Biochemist: The target is an integrase catalytic domain-containing protein from Gammaproteobacteria.

Target sequence: MRFRFIQQHGQHLSVSFLCQALAVSRSGYYQWRLKRGATSPRRQAQQQRDRAISKAFDDSKSRDGARRIQAELIDRGMCHDIKTISDSMRRQRLTPKAAKKFKVTTDSNHKLPVAPNLLDRDFNADAPNQKWAGDITYLYTSEGWLYLAVMIDLYSRAVIGWSMSSRMTADLACDALQMALYRRSFPEDVIVHSDRGSQYCSGAYRGLTEQHKLQQSMSRRGNCWDNACVESFFHSLKVEAIHDEPLMNREEMRRAVFEYIEVDYNRKRRHSALGYLSPEKYEMKLVA

Starting minibinder: MSKKLRKELKKQLEKLSIEELFEYGSELHNEMGAASEDMVKLVRILYKVESALFYGIEVSKKDRKKLIKYIIKIFEKIIKRLQ

Structural biologist: The structures and binding effects are predictions, not measurements, and may be mistaken.

Biochemist: Binder Glu27, in helix 2, rests against target Trp145. Is Glu27Arg likely to gain or lose affinity?

Structural biologist: Likely to lose it, so the starting design remains the parent. The mutant cannot be placed reliably, but the reversed charge or longer side chain may fit poorly here.

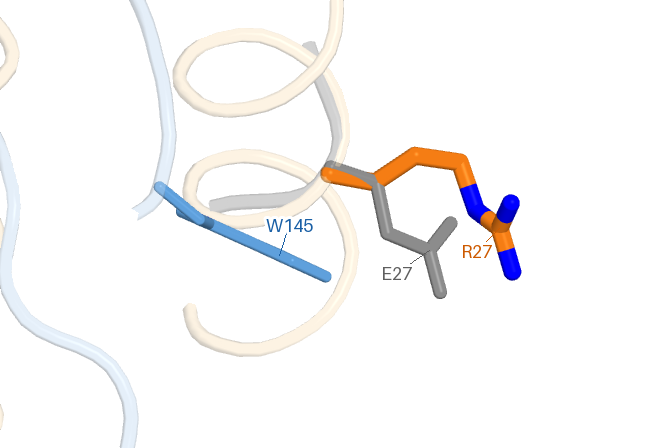
Glu27Arg overlaid on the parent's pose by target Trp145, with the old side chain gray, the new orange and target residues blue. Only one of the repeated predictions is pictured each time, with dashes for its possible hydrogen bonds; some don't hold up in repeat predictions, and the text doesn't count them.

Biochemist: Binder Ala34, in the loop after helix 2, grazes target Ser142. Does Ala34Gly lose affinity?

Structural biologist: No, it shows a large predicted gain and becomes the parent. Gly34 makes a backbone-to-backbone hydrogen bond with target Ser142. Glycine allows conformations that alanine disfavors, which probably lets the loop settle into place.

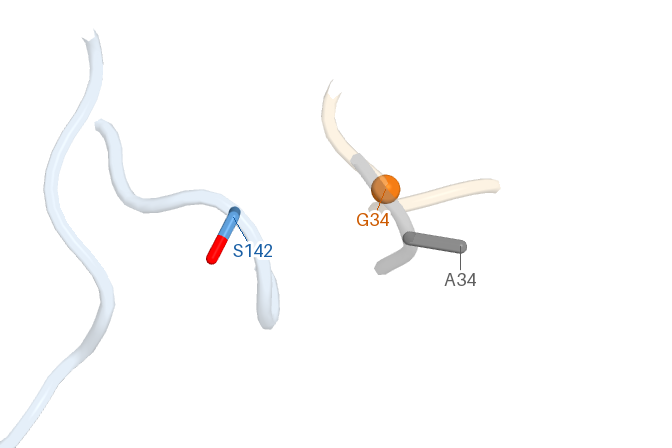
Ala34Gly beside target Ser142.

Biochemist: Binder Phe54, in helix 3, contacts target His235, and Ile57, in the following loop, meets target Phe102. Would Phe54Asn with Ile57Thr bind less well than the parent?

Structural biologist: Yes, far less well by prediction, with no dependable bound arrangement. Smaller, polar side chains probably sacrifice hydrophobic packing, though neither substitution can be blamed alone.

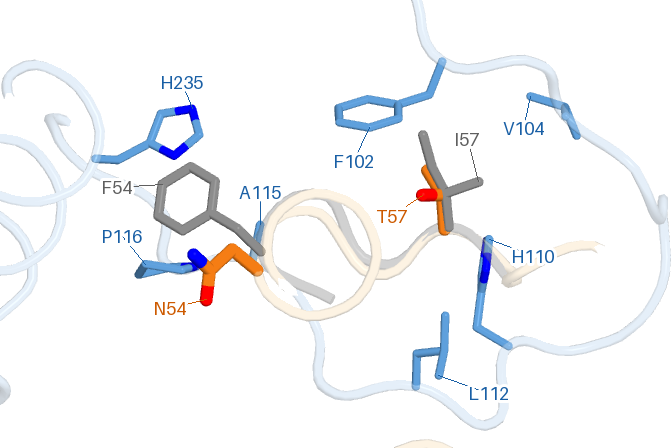
Phe54Asn and Ile57Thr overlaid on the parent's pose, with target residues including Phe102 and His235.

Biochemist: Binder Leu46, in helix 3, leans on target Tyr140. Leu46Val: good or bad idea for binding?

Structural biologist: Bad idea; predicted binding drops sharply, and the placement becomes uncertain. Valine is still hydrophobic, but it may be too short to reach the ring, and it favors helices less.

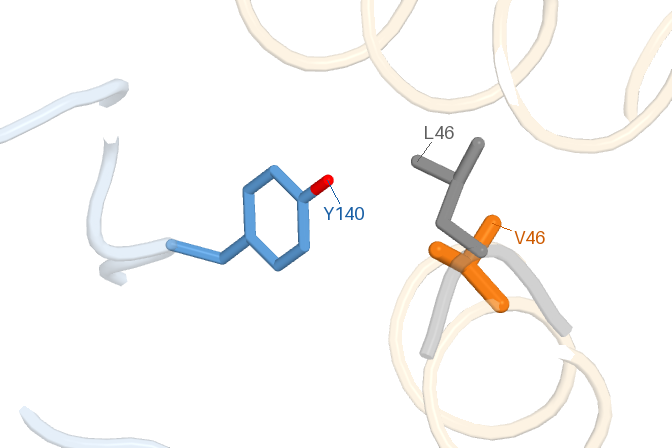
Leu46Val beside target Tyr140.

Biochemist: Binder Phe22, in helix 2, brushes target Tyr138 and Tyr140. Is Phe22Glu a poorer binder than the parent?

Structural biologist: No, it is predicted to be about equivalent, and the parent stays. The binder shifts, and Glu22 makes no lasting contact. The ring's glancing contacts apparently contribute little.

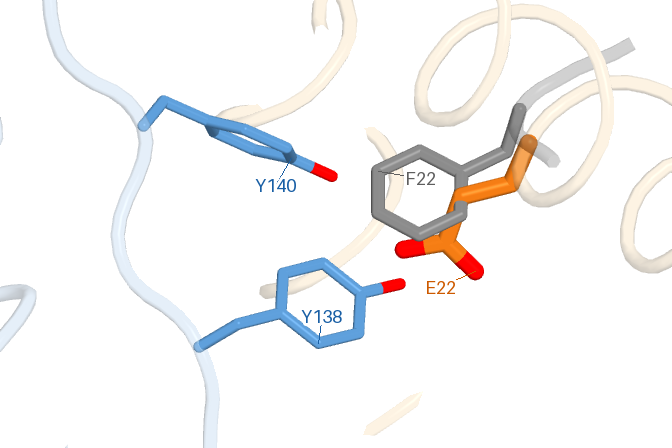
Phe22Glu with target Tyr138 and Tyr140.

Biochemist: Binder Arg44, in helix 3, hydrogen-bonds to the backbone of target His243 and Glu245, while loop residue Glu58 has no stable contact. Does Arg44Leu with Glu58Leu make a weaker or stronger partner?

Structural biologist: Weaker, the predictions suggest. The binder moves, Leu44 finds no regular partner, and Leu58 only skims target Thr105 and Ser108. Leucine's side chain cannot donate hydrogen bonds, a plausible cause, though the pairing leaves that open.

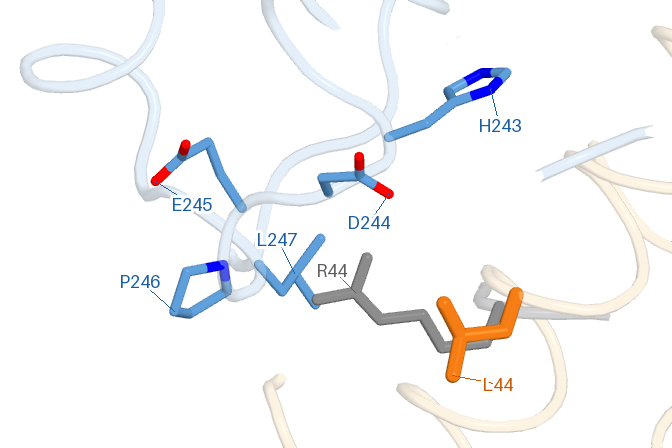
Arg44Leu beside the target stretch from His243 to Leu247.

Biochemist: Binder Ser26, in helix 2, hydrogen-bonds to target Tyr138, Tyr140 and Trp145, and Arg44 holds the target backbone. Is Ser26Asn with Arg44Lys likely to gain or lose affinity?

Structural biologist: Likely to lose a great deal, and no convincing complex emerges. Both substitutions look mild, but asparagine may crowd the aromatic cluster, and lysine may not bridge two backbone groups as arginine does.

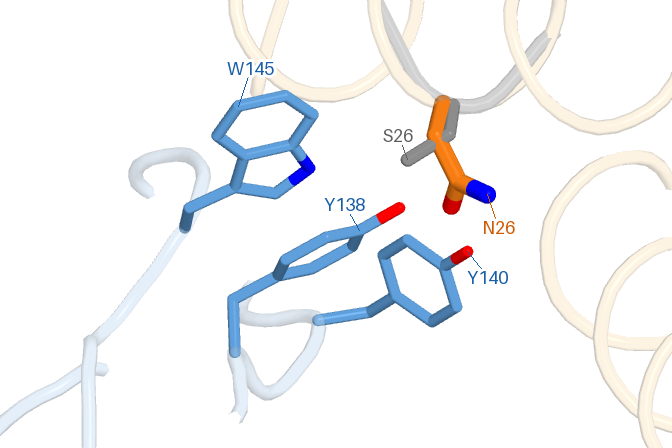
Ser26Asn overlaid on the parent's pose among target Tyr138, Tyr140 and Trp145.

Biochemist: Binder Asn30, in helix 2, lies against target Trp145 and hydrogen-bonds to its backbone. Binder Val40, in helix 3, touches target Leu247. Does Asn30Phe with Val40Trp lose affinity?

Structural biologist: Yes, the computed loss is large, and the binding mode is unresolved. Phenylalanine cannot supply that hydrogen bond, and either bulky side chain might hold the surfaces apart.

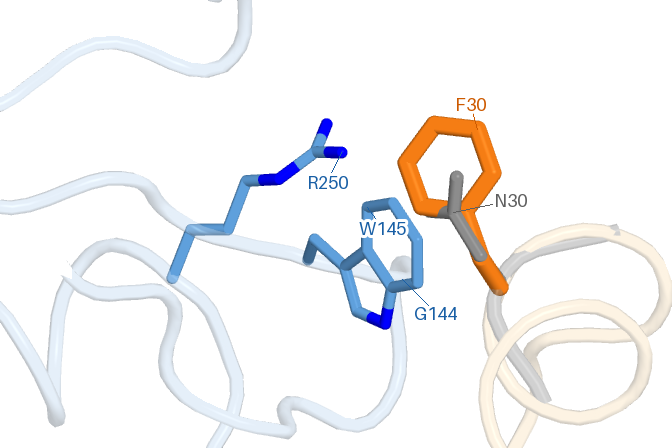
Asn30Phe overlaid on the parent's pose near target Gly144, Trp145 and Arg250.

Biochemist: Binder Lys48, in helix 3, makes no persistent target contact. Would Lys48Val bind less well than the parent?

Structural biologist: Yes, less well as modelled. The binder repositions, and Val48 likewise has no consistent partner, so the contacts don't explain the loss.

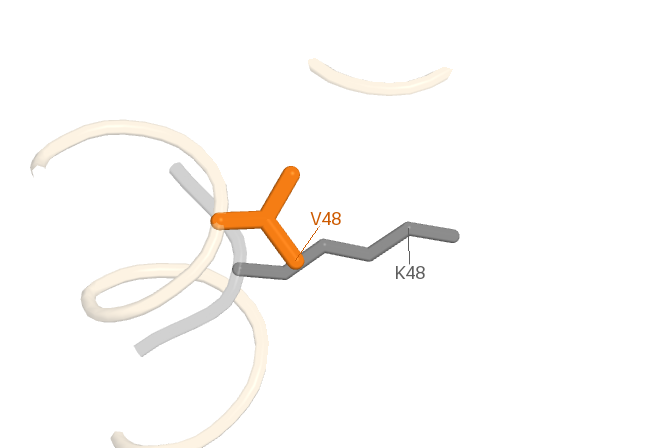
Lys48Val, with no target residue near enough to draw.

Biochemist: Back to binder Asn30, on target Trp145. Asn30Trp alone: good or bad idea?

Structural biologist: Bad idea; expected binding falls steeply, leaving no trustworthy pose. Here position 30 alone is responsible, presumably because a large ring replaces a compact amide that bonds to the target backbone.

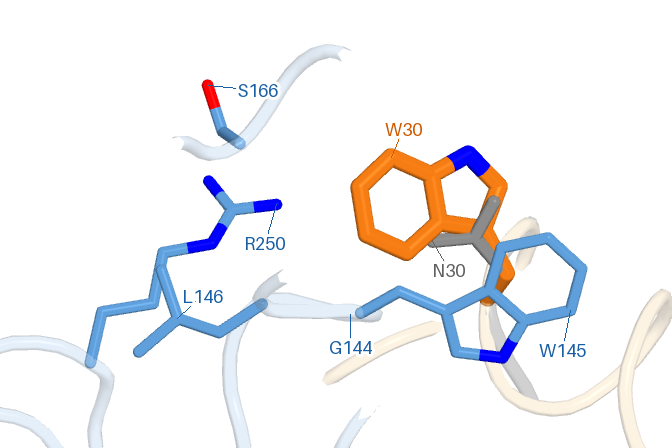
Asn30Trp overlaid on the parent's pose, with target residues including Gly144, Trp145 and Leu146.

Biochemist: Asn30Tyr changes that same contact, and Ser60His changes a binder loop residue with no regular target partner. Is this double mutant a poorer binder?

Structural biologist: Yes, much poorer in the predictions, with its position in doubt. Ser60His may contribute, but all three aromatics at position 30 fit the idea of too much bulk and a lost hydrogen bond.

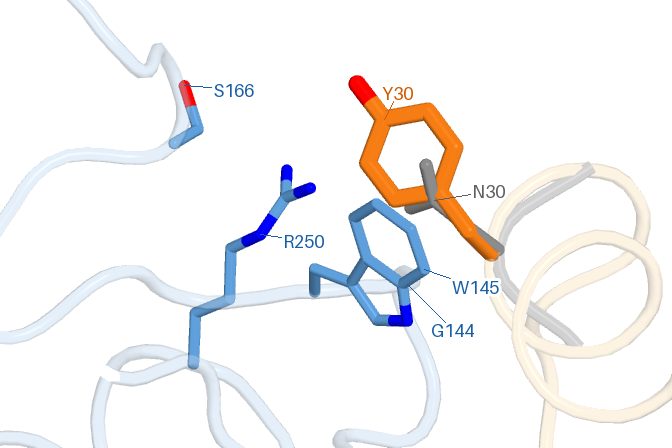
Asn30Tyr overlaid on the parent's pose near target Gly144, Trp145, Ser166 and Arg250.

Biochemist: In binder helix 3, Val43 nestles against target Tyr140 and Leu247, while Lys48 is largely free. Does Val43Ala with Lys48His make a weaker or stronger partner?

Structural biologist: Far weaker, by prediction, and it finds no clear seat. Alanine probably leaves a hydrophobic gap, though Lys48Val warns that position 48 can matter too.

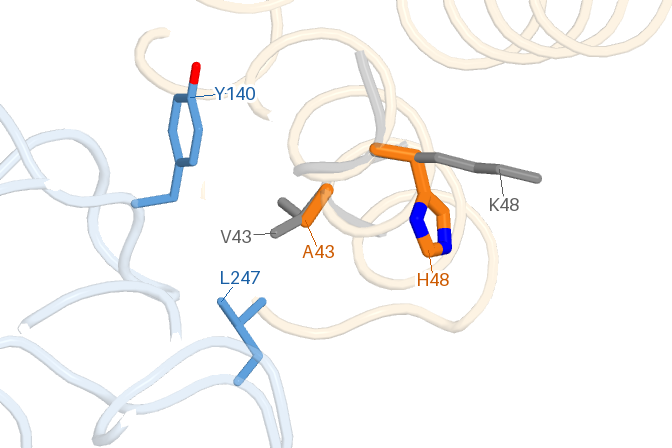
Val43Ala and Lys48His overlaid on the parent's pose with target Tyr140 and Leu247.

Biochemist: Binder Ser26 bonds to the target's aromatic cluster, and Asn30 to the backbone of target Trp145. Is Ser26Asn with Asn30Pro likely to gain or lose affinity?

Structural biologist: Likely to lose heavily, with no credible docking. Proline removes the side-chain amide and may distort helix 2, while Asn26 may again be too large. Their effects cannot be separated.

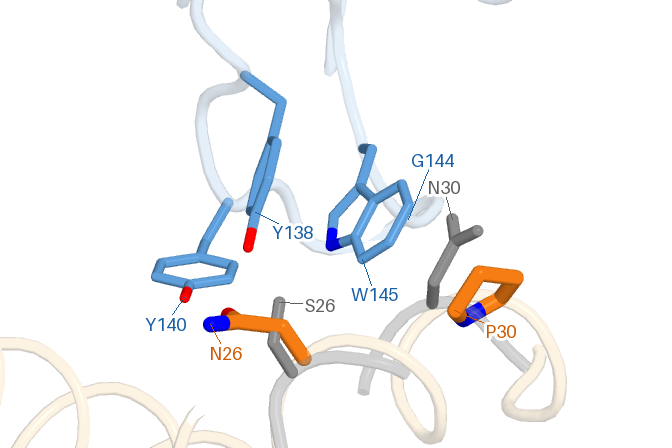
Ser26Asn and Asn30Pro overlaid on the parent's pose with target Tyr138, Tyr140, Gly144 and Trp145.

Biochemist: In the binder loop, Gly33 lightly touches target Ser142 and Gly144, and Ala35 grazes target Ser142 and Leu247. Does Gly33Lys with Ala35Asp lose affinity?

Structural biologist: No, it gains predicted affinity and becomes the parent, retaining Gly34. Lys33 lies against target Glu143, where opposite charges may help, and Asp35 keeps alanine's faint contacts. Elsewhere, binder Leu5, Phe54 and Ile79 gain contacts with target Phe17, Glu231 and Phe5, respectively. Neither substitution can take sole credit.

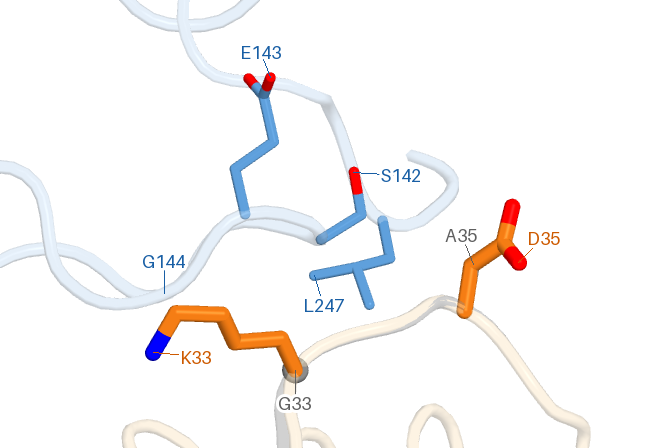
Gly33Lys and Ala35Asp near target Ser142, Glu143, Gly144 and Leu247, with the previous binder overlaid on the new pose.

Biochemist: Binder Leu5, in helix 1, contacts target Phe17 and Gln20. Binder Phe75, in helix 4, sits against target Phe5, Leu13, Phe17 and Leu18. Would Leu5Asn with Phe75His bind less well than the parent?

Structural biologist: No, it is predicted to bind better, and both substitutions are kept. The binder shifts, neither new residue holds a target contact, binder Glu8 leaves target Phe17, and binder Leu9 leaves target Leu13 and Phe17. Lost contacts don't explain a gain. Possibly the more polar residues discourage a competing arrangement against the target's hydrophobic N-terminal patch.

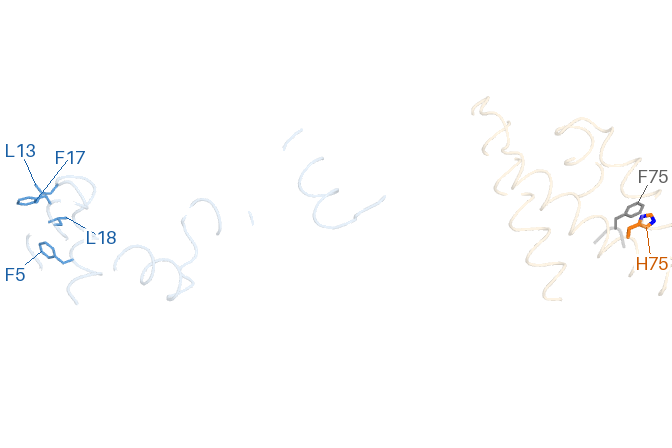
Phe75His with target Phe5, Leu13, Phe17 and Leu18.

Biochemist: Which design is best overall?

Structural biologist: The one carrying Leu5Asn, Gly33Lys, Ala34Gly, Ala35Asp and Phe75His. It is predicted to bind far better than the start, with a confidently modelled interface.

Its sequence: MSKKNRKELKKQLEKLSIEELFEYGSELHNEMKGDSEDMVKLVRILYKVESALFYGIEVSKKDRKKLIKYIIKIHEKIIKRLQ

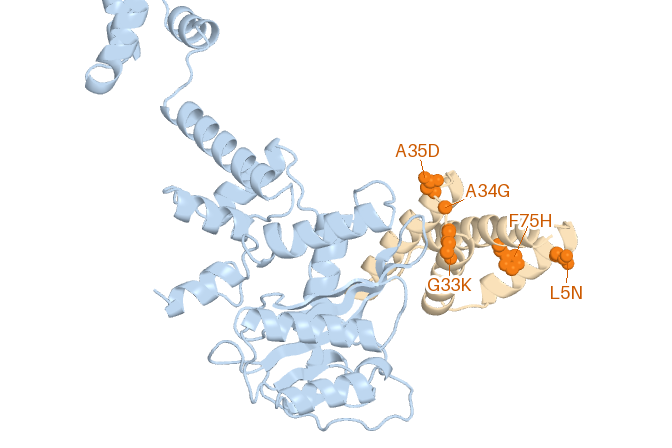
The final complex, with the target pale blue, the binder pale orange and side chains that differ from the start as orange spheres.

Biochemist: What does this target want from a binder?

Structural biologist: The predictions favor a close fit of binder helices 2 and 3 around target Tyr138, Tyr140 and Trp145. On helix 2, that means compact hydrogen-bonding side chains at Ser26 and Asn30, glutamate rather than arginine at 27, and His29 reaching the backbone of target Thr141. In the following loop, they favor Gly34 for its backbone bond to target Ser142, flanked by Lys33 and Asp35.

On helix 3, they favor hydrophobic Val40, Val43 and Leu46 covering target Leu247 and Tyr140, Arg44 bonding to the target backbone, and aromatic Phe54 on target His235, although only Leu46 among these is changed alone. Binder Tyr47 and Tyr55 add packing, and Glu50 forms a salt bridge with target Lys238, but like His29 they are never varied.

The predictions argue against aromatics or proline at binder position 30, shortening Leu46 and valine at 48, and, less directly, against enlarging Ser26 or trimming Val43. Nor is every hydrophobic contact worth keeping: binder position 22 tolerates glutamate, and positions 5 and 75, changed together, fare better with polar side chains.